User: The target is an archaeal type IV restriction endonuclease Mrr domain-containing protein.

Target sequence: MVKLRNMKRDPALMAENVLKGVELEDRIASVARENGFIVKVRWWNVDVVLIRGDTGFVVECKNYELSKGEQRKAIRQLRKNFERMLPMLCEKFNVKQKNVVPVLVANGFSYNSKYVLQFKPEEFINFLKSLGEKVF

Starting nanobody, numbered sequentially along the chain: EVQLVESGGGLVQPGGSLRLSCAASGRTSNIQLGGWFRQAPGQEREFVALIFLINDSTDYSDSAKGRFTISRDNAKNTVYLQMNSLKPEDTGVYFCAALVAGRPSEFYWGQGTQVTVSS

In silico complex, binder last:
Amino acid sequence: MVKLRNMKRDPALMAENVLKGVELEDRIASVARENGFIVKVRWWNVDVVLIRGDTGFVVECKNYELSKGEQRKAIRQLRKNFERMLPMLCEKFNVKQKNVVPVLVANGFSYNSKYVLQFKPEEFINFLKSLGEKVF
Amino acid sequence: EVQLVESGGGLVQPGGSLRLSCAASGRTSNIQLGGWFRQAPGQEREFVALIFLINDSTDYSDSAKGRFTISRDNAKNTVYLQMNSLKPEDTGVYFCAALVAGRPSEFYWGQGTQVTVSS
């Protein structure tokens, strides 16, 4: 049995992980649009931005289970992106600054954060559906 | 395990006000958001309001915006819905909801409180 000694540097595995990340973002975007959200994907280095009324969601997607260190890094990245994008959301979409919610979507978590909401992919999709208003 | 108990429902005339309360007990430290949904007879349960406990962001349905205000008292583990300018169309059972972080994250629901708006 051959072990991959450095899977982080395997080009085929890296390409597969990128594709899985894009599929998750696009899946979330599709569901959100069906449920009445305005959606931006891969916008200003943010994976997904969701807008409804004067409320915004800034979403970071990791299509793998996060170790403690990976989760800490992802949350730091999300908070930095959140702060950078906040003026744009308020100006362009009439979102209120206090009504922007940072969200981390990943296949698993090592701890519960007090700084961001955390969801597995299907949990977040079901959450978006629960907020949806039927559009005719 | 989280238990949610709603209170404050009742009968009120059109134009009146009610304040609903949702008290949470049990393992409340992992609650990420609280909210209110409602269901009228013969209708699907519909979203009314959310409050996100990480930063007090709020979100309202179109029917609630401008008339209803969601808030919380963290010391009492309680979420409130102040309902003003009530209309007969607001009649229904109001359910408190909480999203609790975990593996998996789960929604918990109260048993509901009746709100009736009638002359």
């Amino acid at each position: 049995m051959v072990k991959l000694r450095n899977m982080k540097r395997d080009p085929a595995l890296m390409a597969e992980n990128v594709l899985k990340g894009v599929e998750l973002e696009d899946r979330i975007a599709s569901v959100a649009r069906e449920n009445g959200f305005i959606v931006k994907v891969r916008w200003w280095n943010v994976d997904v931005v969701l807008i409804r009324g004067d409320t915004g969601f800034v979403v970071e997607c990791k299509n793998y289970e996060l170790s403690k260190g990976e989760q800490r890094k992802a949350i730091r990245q999300l908070r930095k992106n959140f702060e950078r994008m906040l003026p744009m959301l308020c100006e362009k979409f009439n979102v209120k600054q206090k009504n922007v919610v940072p969200v981390l979507v990943a296949n698993g978590f090592s701890y519960n954060s007090k700084y961001v909401l955390q969801f597995k992919p299907e949990e977040f999709i079901n959450f978006l559906k629960s907020l949806g208003e039927k559009v005719f | 395990e989280v238990q949610l108990v709603e209170s404050g429902g009742g009968l009120v005339q059109p134009g009146g006000s009610l304040r609903l309360s949702c008290a949470a007990s049990g393992r409340t430290s992992n609650i990420q958001l609280g909210g209110w949904f409602r269901q009228a007879p013969g209708q699907e349960r519909e979203f009314v309001a959310l409050i996100f406990l990480i930063n007090d962001s709020t979100d309202y349905s179109d029917s609630a915006k401008g008339r209803f205000t969601i808030s919380r008292d963290n010391a009492k583990n309680t979420v409130y819905l102040q309902m003003n300018s009530l209309k007969p169309e607001d009649t229904g059972v109001y359910f408190c909801a909480a999203l609790v972080a975990g593996r998996p994250s789960e929604f918990y629901w109260g048993q509901g409180t009746q709100v009736t708006v009638s002359s």

Advisor: All structures and binding outcomes here come from computational prediction, not from measurement.

User: What does F107->V in the nanobody's CDR3 do?

Advisor: It is predicted to weaken binding greatly, so the starting design remains the running best. The binder's F107 rests against F127, a helix residue of the target. With valine, the model finds no reliable placement for the nanobody. A short, branched side chain probably cannot replace the broad hydrophobic face that the ring offers F127.

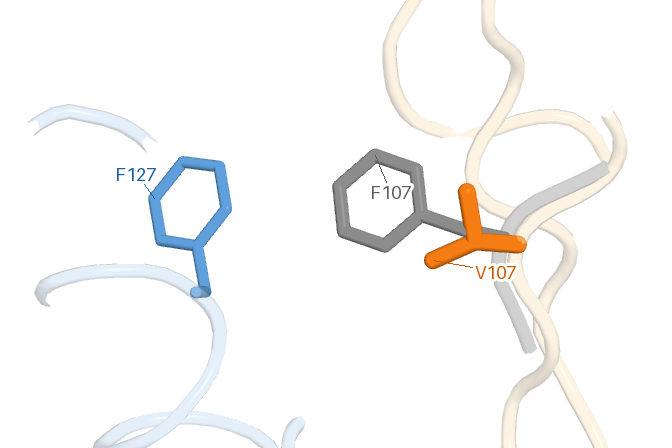
F107->V is laid onto the earlier design's pose near target F127, with the old side chain gray, the new one orange and target residues blue. These views use one predicted model apiece and draw its polar contacts as dashes; the text counts only contacts that most of the models share.

User: What about S57->W in CDR2?

Advisor: This design scores far below the running best and is dropped. The binder's S57 hydrogen bonds to the backbone of target K98 and V100 and lies against target N99. The tryptophan version has no dependable pose to inspect, but a residue so close to the target's main chain likely has little room for a double ring.

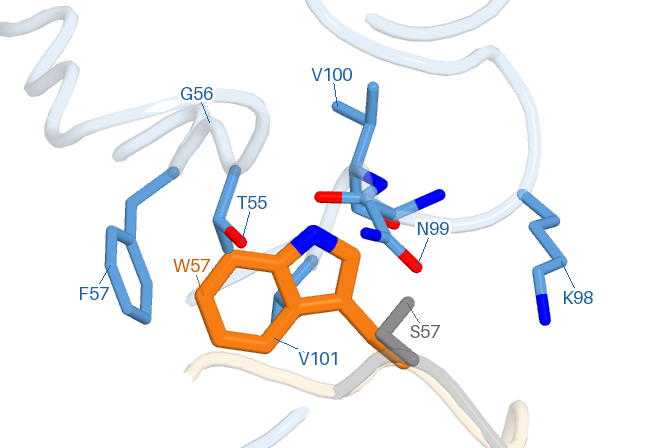
S57->W is overlaid on the earlier design's pose, with target residues including K98, N99 and V100.

User: How does P104->T in CDR3 fare?

Advisor: Predicted binding is improved, and this design becomes the running best. The proline only grazes target E123, and the threonine only grazes target K120 and E123, so the contacts do not explain the gain. Removing proline's backbone constraint may let the loop settle more comfortably, though that is conjecture.

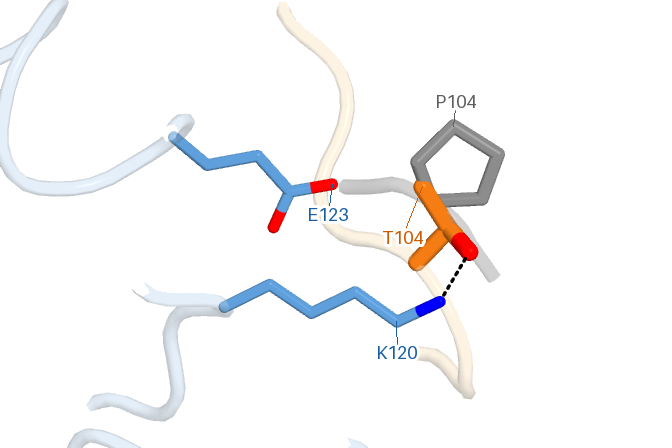
P104->T is shown with target K120 and E123.

User: What happens with D59->Q in CDR2?

Advisor: The change is predicted to be harmless but no help, and the running best keeps D59. The aspartate forms a salt bridge with target R52 and lies against target T55. Neutral glutamine gives up the salt bridge, stays on T55 and reaches target F57. The binder's T58 also loses its backbone hydrogen bonds to target T55 and N99, and the binder's R103 loses its bond to the backbone of target F109. The salt bridge therefore looks dispensable, unless the added packing makes up for it.

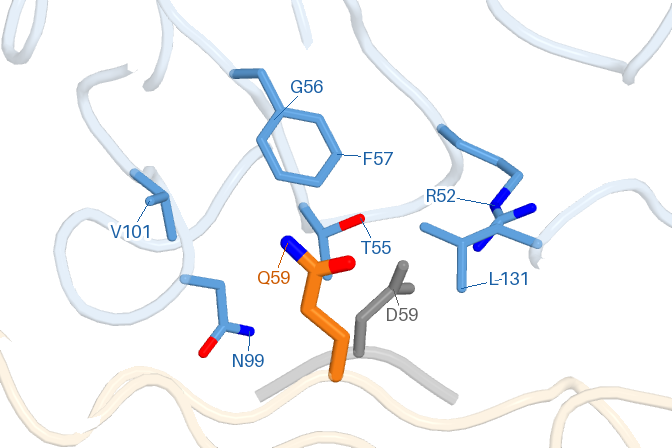
D59->Q appears among target residues including R52, T55 and F57.

User: And L50->W, also in CDR2?

Advisor: This design is expected to be a weaker binder, so leucine stays. The binder's L50 touches both F127 and L131 on a target helix, whereas tryptophan touches only F127. The framework residues F37 and R45 gain contact with target V135, and the binder's R103 loses its hydrogen bond to the backbone of target F109. These scattered shifts suggest that the bulky ring changes how the nanobody sits on the helix.

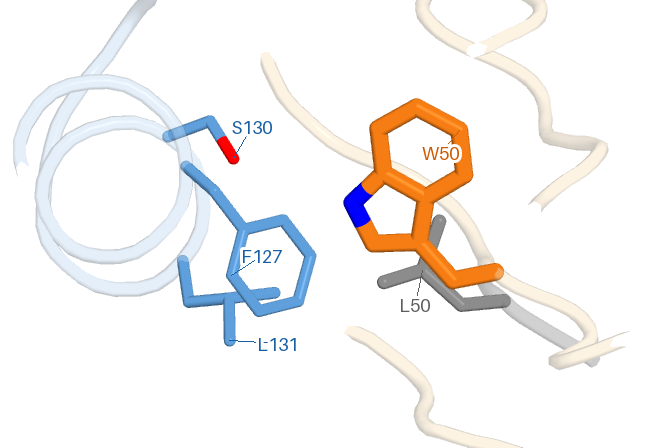
L50->W is shown beside target F127, S130 and L131.

User: What comes of A101->G in CDR3?

Advisor: Predicted binding is sharply reduced, and the change is discarded. The binder's A101 sits against N112 in a target loop, and the glycine design cannot be placed with confidence. Glycine removes the methyl group and gives the backbone more freedom, next to another glycine at binder position 102. Either the lost contact or a floppier CDR3 could be responsible.

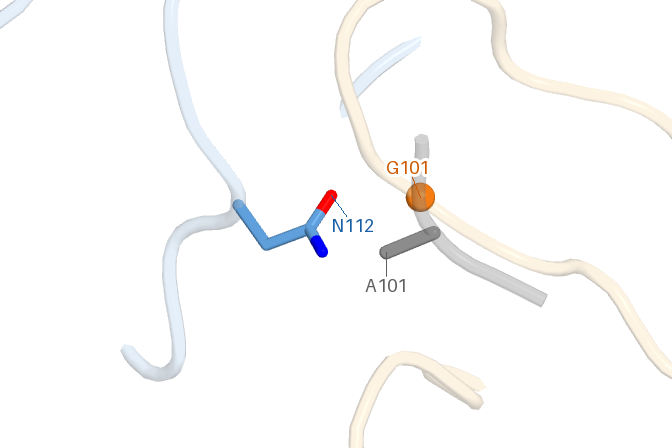
A101->G is shown with target N112.

User: What does S57->A in CDR2 do?

Advisor: It is predicted to strengthen binding, and it joins T104 in the new running best. Alanine keeps the contact with target N99 but loses serine's hydrogen bonds to the backbone of target K98 and V100. Elsewhere, the binder's L99 gains contact with target F127, while the binder's R103 loses its bond to the backbone of target F109. Together with the tryptophan result, this suggests that small size matters more here than hydrogen bonding. A hydroxyl must shed water to enter an interface, and its new bonds may not repay that cost.

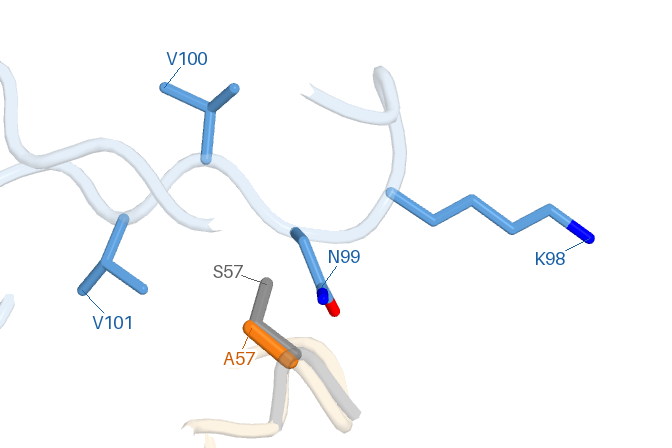
S57->A is drawn with target K98, N99, V100 and V101.

User: How about L33->E in CDR1?

Advisor: It is predicted to be very harmful and is not kept. Both leucine and glutamate lie against target F127, but glutamate brings a negative charge to a hydrophobic surface, where it is probably costly to bury. The binder's A101 also loses contact with target N112. The binder's D62 no longer makes a backbone hydrogen bond to target E133, and the close approach of their like charges disappears too.

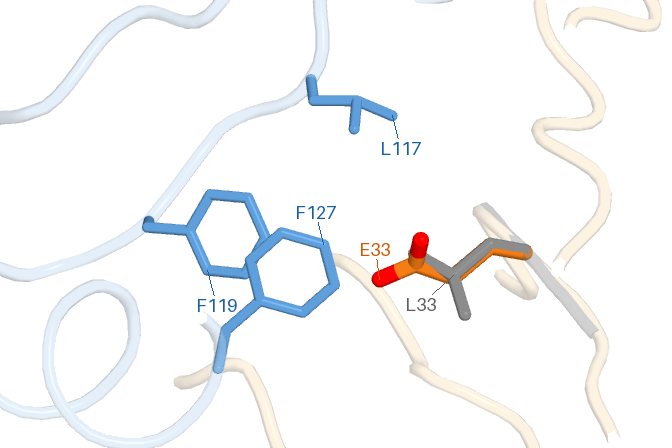
L33->E is shown near target L117, F119 and F127.

User: What is the effect of G102->A in CDR3?

Advisor: Predicted binding is essentially unchanged, so the running best retains glycine. Both residues just brush target N112. The binder's neighbouring A101 gains a backbone hydrogen bond to N112, with no evident benefit. The loop seems to accept a methyl group here without needing one.

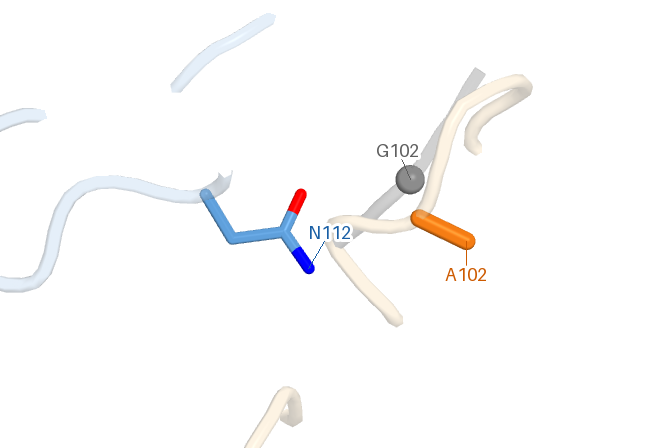
G102->A appears next to target N112.

User: And Q32->D in CDR1?

Advisor: This design scores about level with the running best, which keeps Q32. The glutamine lies against L117 on a target strand and hydrogen bonds to the backbone of target Q118. The shorter aspartate retains the L117 contact but loses the bond, which apparently contributes little. A negative charge seems much easier to accommodate here than at binder position 33.

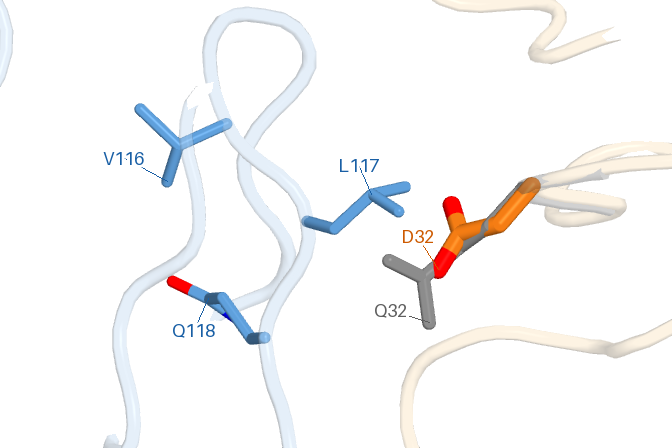
Q32->D is shown with target V116, L117 and Q118.

User: What does L50->F in CDR2 give?

Advisor: It is predicted to weaken binding, and L50 is retained. Phenylalanine touches target F127 and L131 just as leucine does, but the binder's L99 and F107 both lose contact with F127. A new hydrogen bond from the binder's S105 to target E123 does not make up the difference. Since tryptophan also scores below leucine, a ring here probably disturbs the fit against the helix, in this case by displacing its neighbours from F127.

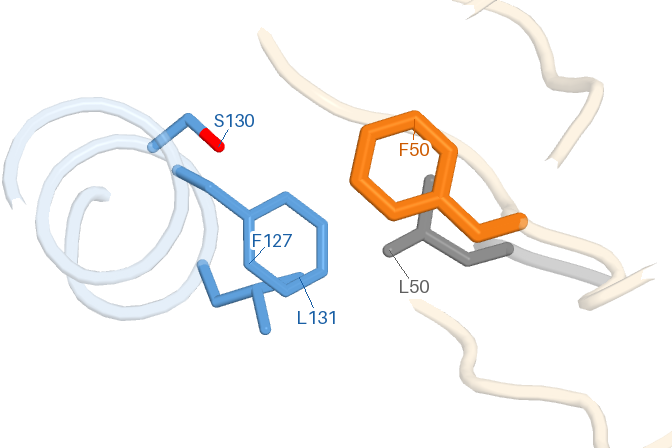
L50->F is drawn against target F127, S130 and L131.

User: What about F52->Y in CDR2?

Advisor: This design is expected to be a stronger binder and becomes the running best, carrying T104 and A57 with it. Either ring nestles among target F57, V101, L117 and F127, a hydrophobic patch formed by strands and a helix. Tyrosine preserves that packing, and the binder's N30 gains packing against target N112. No hydrogen bond to the target appears for the added hydroxyl, so the contacts leave the cause of the gain unclear.

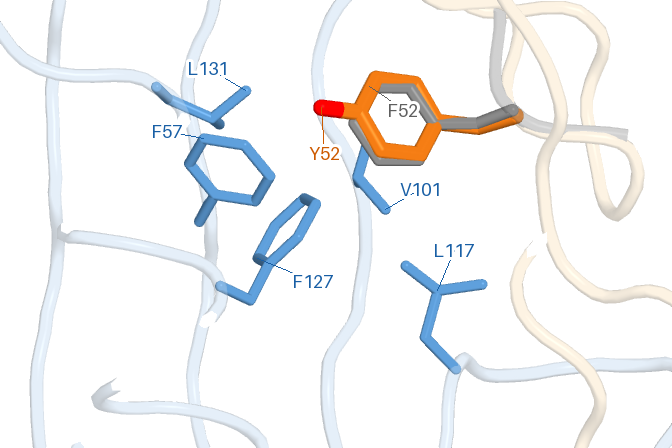
F52->Y is shown among target F57, V101, L117, F127 and L131.

User: How does N55->D in CDR2 turn out?

Advisor: It scores far below the running best, so asparagine stays. The binder's N55 hydrogen bonds to the backbone of V100 on a target strand, and the aspartate design yields no trustworthy pose. The two side chains are nearly the same shape, but asparagine can donate a hydrogen bond and charged aspartate cannot. If the partner is the backbone carbonyl, the change would set a negative charge against an oxygen that needs a donor.

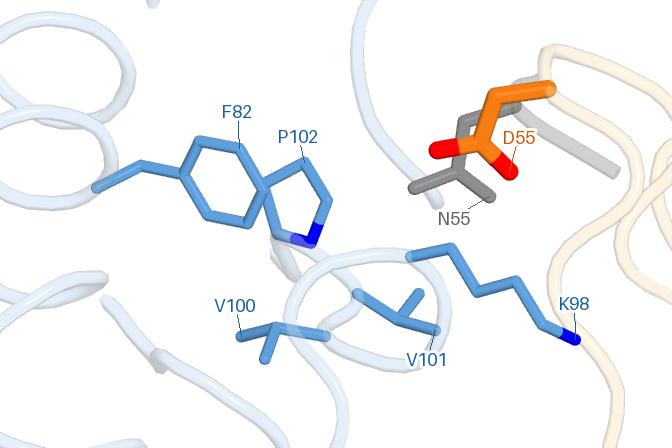
N55->D is laid onto the earlier design's pose, with target F82, K98, V100, V101 and P102.

User: What happens with T58->S in CDR2?

Advisor: The change is predicted to be harmless, with no gain, and T58 remains. Both residues make backbone hydrogen bonds to target T55 and N99, as well as a side-chain bond to N99. Serine keeps the hydroxyl, so threonine's extra methyl group appears to matter little.

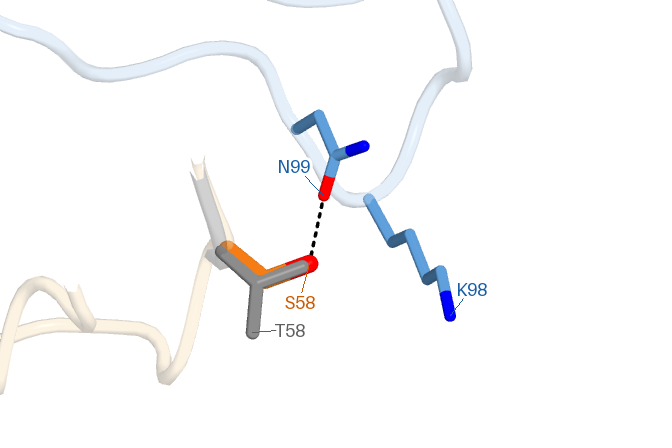
T58->S is shown with target K98 and N99.

User: What does G102->T in CDR3 do?

Advisor: Predicted binding stays about the same, and the change is not adopted. In the current running best, G102 makes a backbone hydrogen bond to target N112. Threonine bonds to N112 through its side chain instead, and it also touches target F109 and Q118. However, the binder's N30 loses its packing on target N112, and the binder's L99 loses target F127. The gains and losses may cancel.

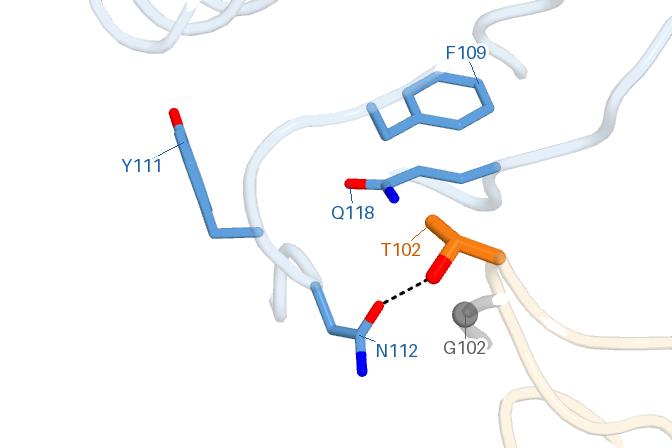
G102->T is drawn with target F109, Y111, N112 and Q118.

User: And G102->S?

Advisor: It scores on a par with the running best, so glycine stays. Serine makes only glancing contact with target N112, and glycine's backbone hydrogen bond to that residue is gone. With alanine, threonine and serine all neutral, this position seems tolerant of small residues however they meet N112.

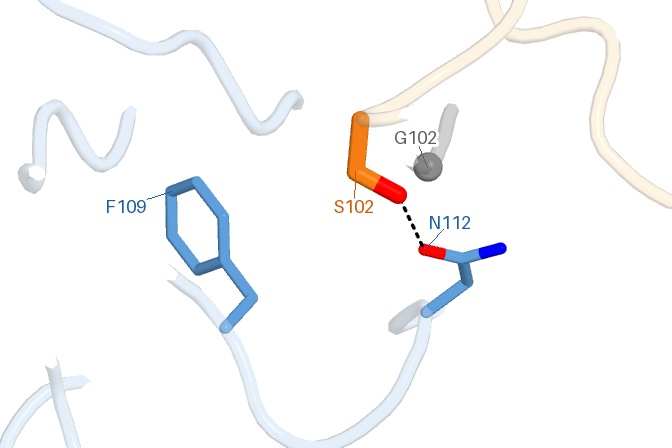
G102->S is shown near target F109 and N112.

User: Which design is best overall?

Advisor: The one combining P104->T, S57->A and F52->Y. It is expected to be a much stronger binder than the starting nanobody, and its interface is modelled with confidence.

Its sequence is: EVQLVESGGGLVQPGGSLRLSCAASGRTSNIQLGGWFRQAPGQEREFVALIYLINDATDYSDSAKGRFTISRDNAKNTVYLQMNSLKPEDTGVYFCAALVAGRTSEFYWGQGTQVTVSS

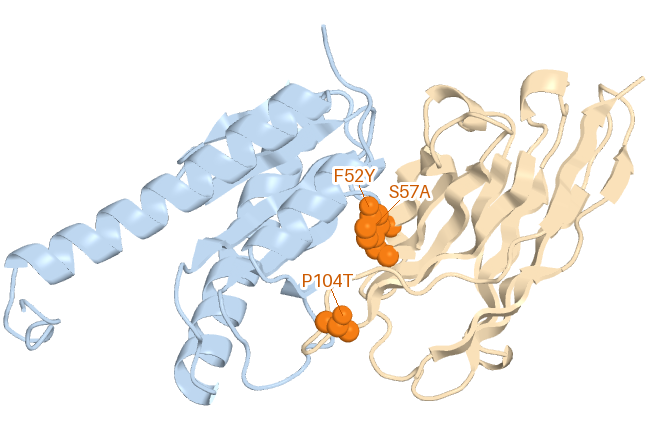
The whole final complex is shown with the target pale blue, the binder pale orange and the side chains that differ from the start as orange spheres.

User: What does this target want from a binder?

Advisor: The predictions favor well-fitted hydrophobic cover for target F127 and the nearby F57, V101, L117 and L131. On the binder, that means leucine at 33 and 50, phenylalanine at 107, and tyrosine in preference to phenylalanine at 52.

Along target residues 98 to 100, they favor a neutral hydrogen-bonding asparagine at binder position 55 and a small alanine at 57, with threonine or serine at 58. In CDR3, they favor alanine at 101 against target N112, and threonine over proline at 104. Binder positions 32, 59 and 102 tolerate the changes tried, even when a hydrogen bond or salt bridge is lost.

The changes to avoid, by these predictions, are a negative charge at binder position 33 or 55, a large ring at 50 or 57, and trimming F107 to valine or A101 to glycine.